Designing a minibinder for a putative serine/threonine kinase from Entamoeba

Target sequence: MMMTNMTFTKGIETPKYMAPEVLNRQHYKMRSDIYSFSITMLQIITWQDPFPKTLYPHPWDIADTITTGKRTNIIKEVQEDIKEIIEKSWQQELNKRLITINEIVRMLERIENT

Starting binder: EIAKLAELLERIIEGGSRRDSIRFLRLLASFLASHGEHELLSEIADIVTAAMAESRARRARRSQ

Modelled complex:
Amino acid sequence: MMMTNMTFTKGIETPKYMAPEVLNRQHYKMRSDIYSFSITMLQIITWQDPFPKTLYPHPWDIADTITTGKRTNIIKEVQEDIKEIIEKSWQQELNKRLITINEIVRMLERIENT
Amino acid sequence: EIAKLAELLERIIEGGSRRDSIRFLRLLASFLASHGEHELLSEIADIVTAAMAESRARRARRSQ
Repeated sequence: MMMTNMTFTKGIETPKYMAPEVLNRQHYKMRSDIYSFSITMLQIITWQDPFPKTLYPHPWDIADTITTGKRTNIIKEVQEDIKEIIEKSWQQELNKRLITINEIVRMLERIENT
Repeated sequence: EIAKLAELLERIIEGGSRRDSIRFLRLLASFLASHGEHELLSEIADIVTAAMAESRARRARRSQ
């Protein structure tokens, strides 16, 4: 009884009871969050909006730019050390976006300490 | 953790150094790595966007 209740509850939280599409969504979510962090890095470093309403009045204007693999030109203002992190983090193809959040932490620590 | 992030962001808003920005990003990345909470990125993006607007308004008034 307690094992059944624990298994039922834990089954929702553990991989062995998750459907393949749920596990795949979690993998894509992690890589999606890496992309989102790259945009935050760009905003903080350059103090610019990469998608200003004057150029992107509607959300689909932004979506069209991103999905075609185009990237904001303000990346050109970023020094090479941070630029490397951003560019690895926003690769269009998920199989090329292999940088992890822990690697980002280590790269930023290295830059911070130089 | 959250308090330090807010402190650094306030320094960046007021014209903080590149070092402040890098430290902020490292702490934010470390927090995300430890907690796995991703809604924080959306909240940070909104705060940064608002702060950029506020920064531009302050600079315009300073010139009078």

All structures and binding outcomes here were computed, and none was measured in an assay.

The first variant made the swaps R23->M, R26->I and L28->R in binder helix 2. Both arginines had formed salt bridges with target E112, and L28 had rested against target F37. Incorporating these swaps was predicted to reduce affinity sharply. Both salt bridges vanished and R28 put a charge beside an aromatic ring, either of which could have been costly. The starting design remained the incumbent, the best so far.

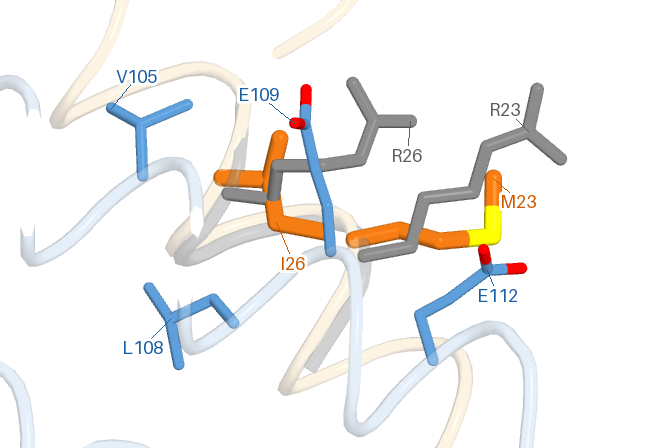
R26->I and R23->M near target L108, E109 and E112, with old side chains gray, new ones orange and target residues blue. Throughout, dashed lines are the polar contacts of just the one model drawn; a bond that most other predictions lack is treated as absent in the text.

Next came L25->V in helix 2, where leucine had touched target F37, M41, I44 and I45. Modelled binding rose, and this variant became the incumbent. Valine traded F37 for L108, while binder S21 reached target I45 and binder S55 hydrogen-bonded to target W47. A shorter side chain may have let the binder settle differently.

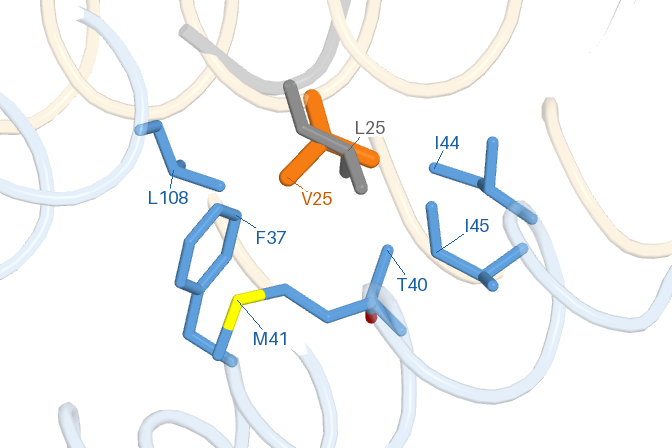
L25->V among target F37, M41, I44, I45 and L108.

L28->A shortened another side chain that had leaned on target F37. The swap stabilized the predicted complex and was kept. Alanine still touched F37, and binder L9 reached target W47. A small, helix-favoring residue apparently sufficed here.

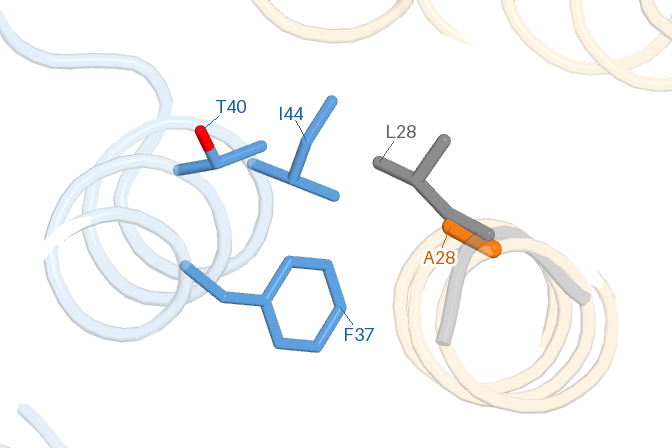
L28->A near target F37, T40 and I44.

R23->Y was combined with V48->P and M52->Q in helix 3. R23 had paired with target E112, V48 had touched I44, and M52 had lain against Q43, W47 and Q48. The combination was predicted to weaken affinity greatly and was dropped. Tyrosine only grazed E112, and glutamine retained just W47. Proline also tends to disrupt helices, so every swap was a plausible culprit.

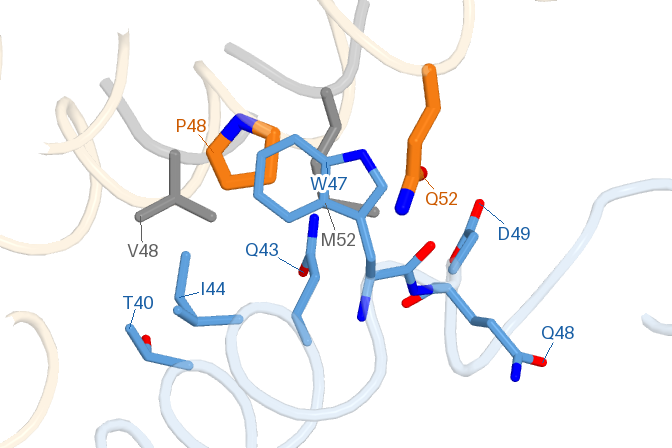
M52->Q and V48->P near target Q43, I44, W47 and Q48.

V25->A trimmed the valine that had contacted target M41, I44 and L108. Binding held steady, per the model, and valine stayed. Alanine kept only L108, but binder I12 and S21 picked up contacts with target I44, perhaps compensating.

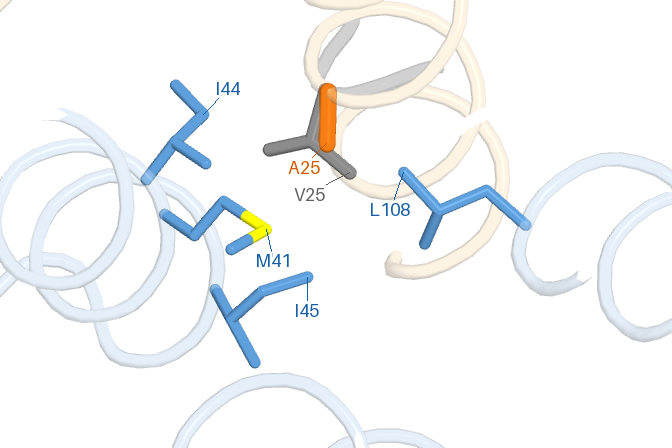
V25->A near target M41, I44 and L108.

The next variant joined V25->L, L32->Y and T49->D. V25 had touched target M41, I44 and L108, L32 had touched F37 and I101, and T49 had lacked a steady partner. The computed complex became more stable, making this the incumbent. Leucine added target T40 and I45, Y32 hydrogen-bonded to target D33, and binder D49 to target Q43. Since leucine had earlier lost to valine, the polar additions were attractive explanations, but no swap was isolated.

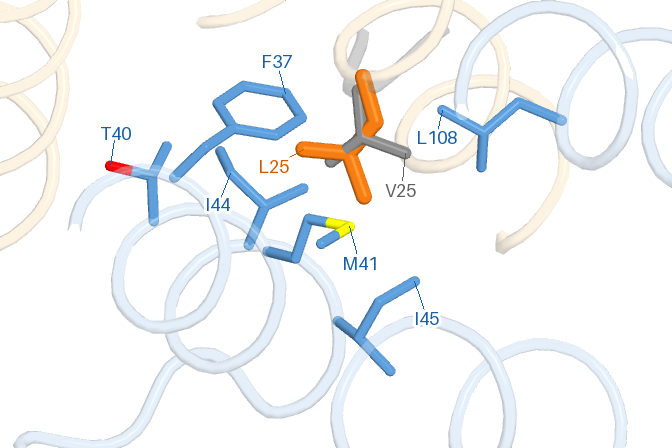
V25->L among target T40, M41, I44, I45 and L108.

R18->N, A29->V and A33->R all altered helix 2. R18 had bonded to target Q79 and D81, while A29 had touched F37 and A33 had touched I101. Incorporating them lowered predicted affinity, so none was kept. N18 lost the D81 salt bridge, V29 added target I101, I104 and V105, and R33 hydrogen-bonded to N102. The extra bulk may have crowded positions suited to alanine.

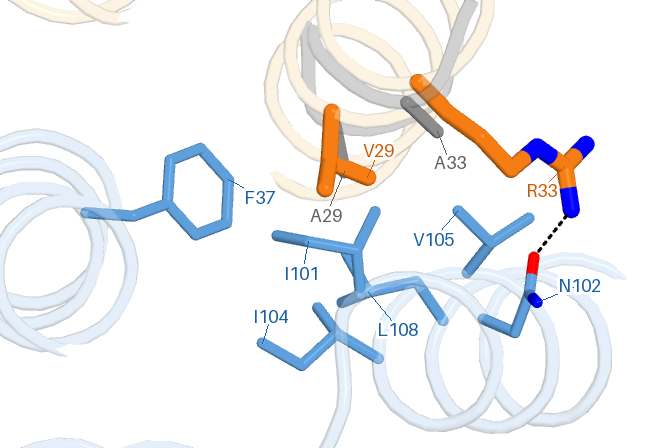
A29->V and A33->R near target F37, I101, N102 and V105.

A45->S changed a helix 3 residue that had only brushed target T40. Modelled binding stayed level, and the incumbent stood. Serine hydrogen-bonded to T40, but such a bond may merely replace one with water.

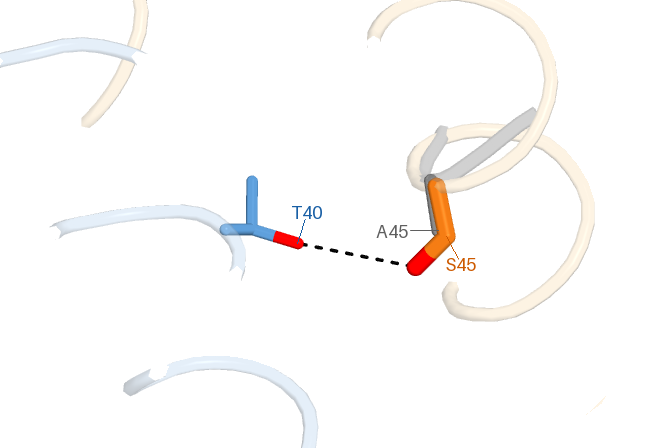
A45->S beside target T40.

R18->M removed the arginine that had hydrogen-bonded to target Q79 and formed a salt bridge with D81. Predicted stability was essentially unchanged, and arginine was retained. Methionine lay against target I45 instead. Those polar bonds thus seemed replaceable, hinting that the earlier loss with R18->N involved its companion swaps.

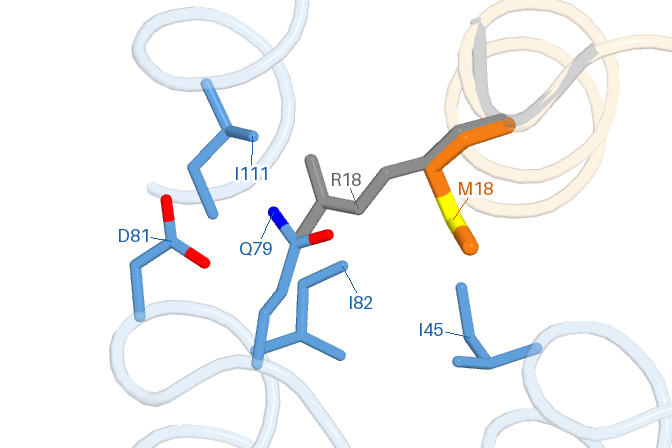
R18->M near target I45, Q79 and D81.

A29->Q, L41->Y and V48->L enlarged residues that had touched target F37, D33 and I44, respectively. This variant was predicted to lose much affinity and was discarded. Each new side chain reached more of the target, yet binder L25 lost L108 and binder A33 lost I101. The added bulk probably disturbed how the helices sat.

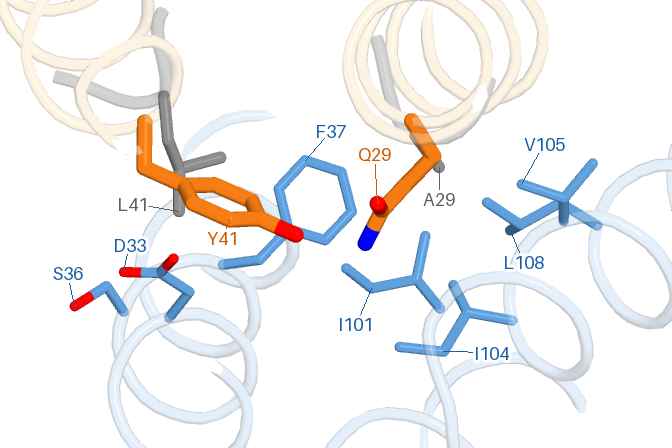
A29->Q and L41->Y near target D33, F37, I104 and V105.

L25->F put a ring where leucine had contacted target T40, M41, I44, I45 and L108. Binding dropped steeply, per the model, so leucine stayed. Phenylalanine gained F37 and I104 but left T40, I44 and I45. Given that alanine, valine and leucine had all been tolerated, the ring was probably too large or rigid.

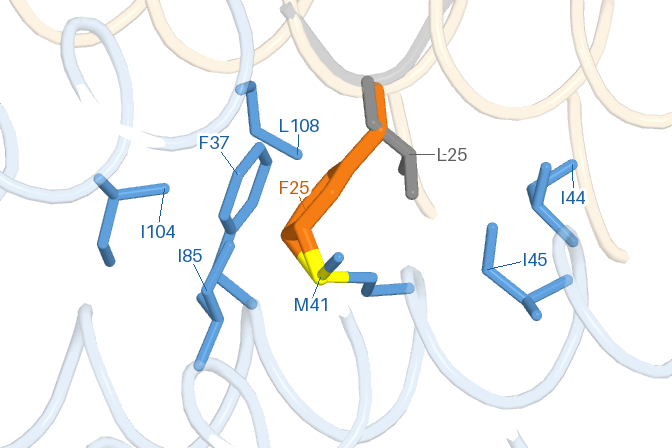
L25->F among target F37, M41, I44, I45, I104 and L108.

S55->H replaced the helix 3 serine that had hydrogen-bonded to target W47. The modelled complex was about as stable as before, and serine was kept. Histidine lay against W47 without that bond, and binder D49 lost its bond to target Q43, suggesting neither was essential.

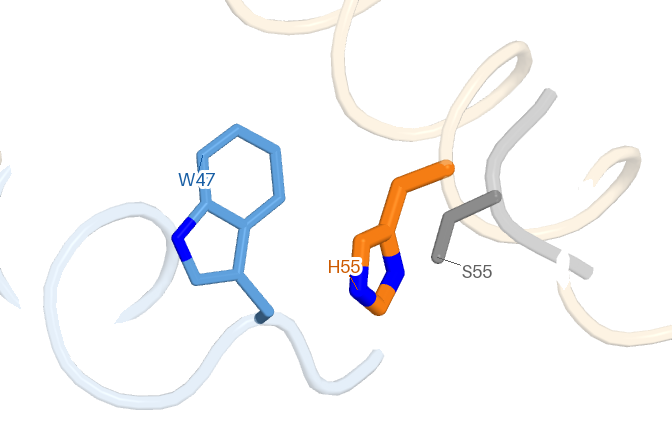
S55->H beside target W47.

E1->Q, S21->G and A45->T came together. E1, at the binder's tip, had made no steady contact, S21 had grazed target I44 and I45, and A45 had grazed T40. Incorporating them did not appreciably alter predicted affinity, and the incumbent remained. The replacements were similarly detached, which probably explained the indifference.

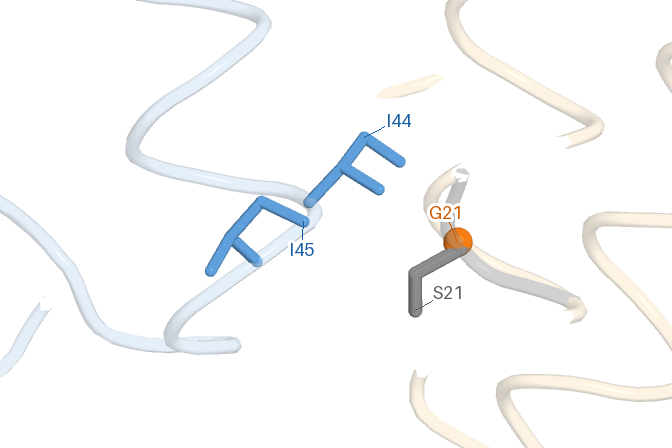
S21->G near target I44 and I45.

Another variant combined A33->L, E39->D and A51->E. A33 had touched target I101, E39 had had no steady partner, and A51 had rested on W47. Computed binding fell sharply, and the swaps were dropped. L33 added target N102, D39 stayed unengaged, and E51 scarcely reached W47, which binder L9 also lost. Crowding at 33 or charge beside the tryptophan could have been responsible.

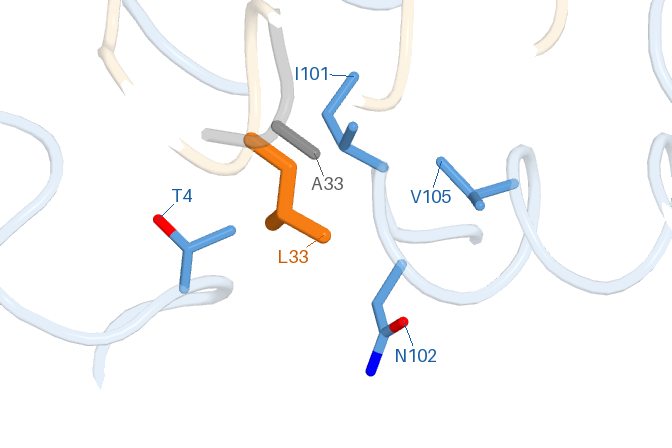
A33->L near target I101, N102 and V105.

I12->E placed a charge in helix 1, where isoleucine had packed against target W47. The swap strongly destabilized the predicted complex and was rejected. Glutamate found no steady partner, and helix 3 picked up contacts near the target's N-terminus. Losing nonpolar cover for W47 probably shifted the whole binder.

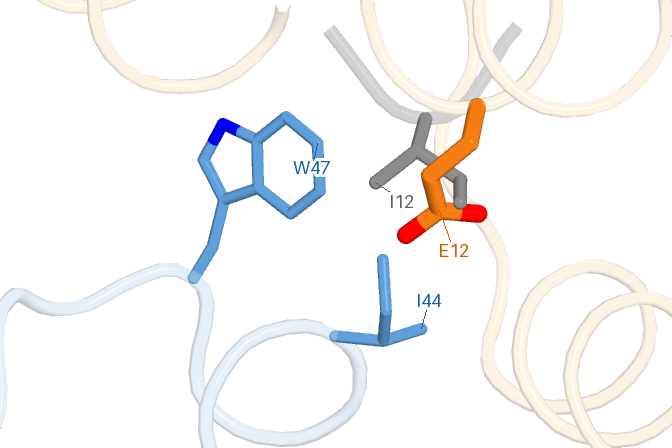
I12->E near target I44 and W47.

I12->V, R23->F and A33->R changed residues that had engaged target W47, E112 and I101, respectively. Together they were predicted to reduce affinity greatly, and the incumbent stood. V12 kept W47, F23 lost the salt bridge, and R33 spread onto target N102 and V105. Removing R23 and enlarging A33 both echoed earlier losses, though neither was tested alone.

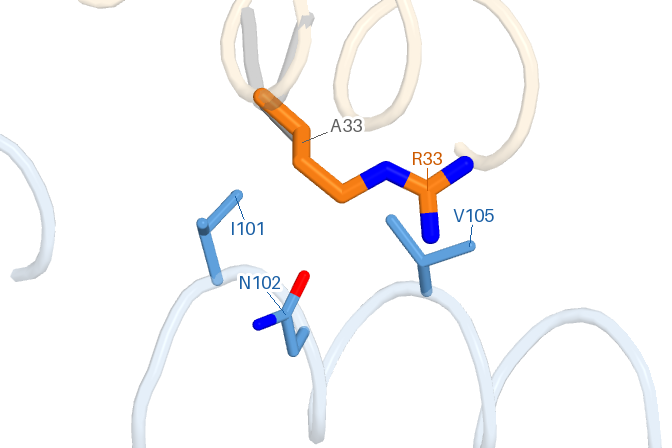
A33->R near target I101, N102 and V105.

D49->Q replaced the binder aspartate that had hydrogen-bonded to target Q43. Binding held steady, per the model, and aspartate stayed. Glutamine hardly touched Q43, suggesting that this bond had contributed little to the earlier gain.

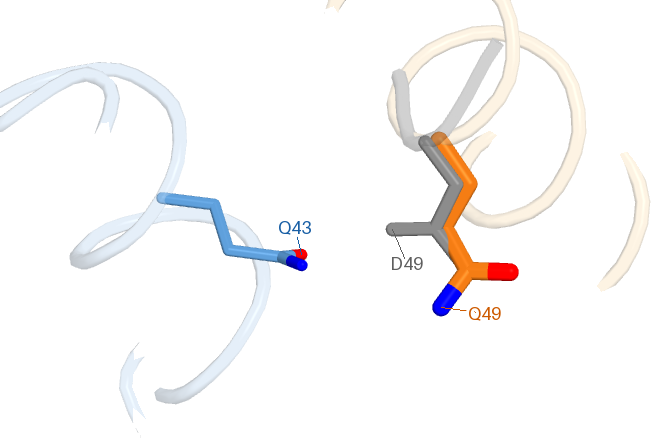
D49->Q beside target Q43.

The best design overall carried L28->A, L32->Y and T49->D, with leucine restored at 25. It was predicted to bind far better than the start, with a confidently modelled interface.

Final binder: EIAKLAELLERIIEGGSRRDSIRFLRLAASFYASHGEHELLSEIADIVDAAMAESRARRARRSQ

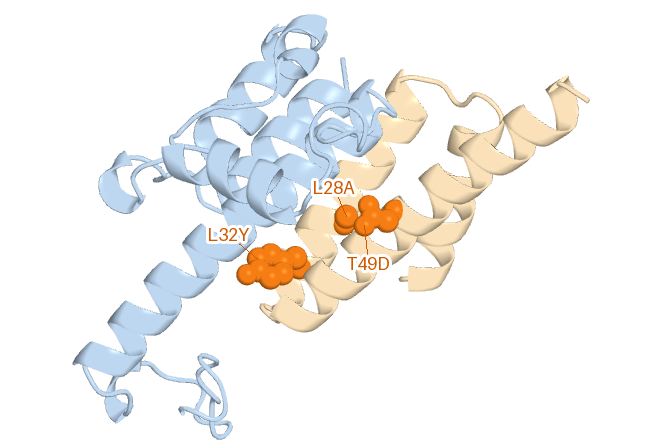
The final complex, with the target pale blue, the binder pale orange and side chains differing from the start shown as orange spheres.

The predictions favored a close nonpolar fit without excess bulk. Binder position 25 suited an aliphatic side chain against target M41, I44 and L108, and phenylalanine was one to avoid. Alanine was favored at 28, beside target F37. It also looked safest at 29 and 33, facing F37 and I101, although larger residues there were only tried in combinations. Target W47 called for nonpolar neighbors, especially binder I12, with acidic residues best avoided at 12 and possibly 51.

Among polar contacts, the predictions favored keeping binder R23 and R26 against target E112, and Y32 against target D33, all on evidence from combined swaps. Polar bonds from binder positions 18, 45, 49 and 55 appeared optional. Proline within helix 3 looked risky, and enlarging side chains simply to touch more of the target repeatedly accompanied weaker predicted binding.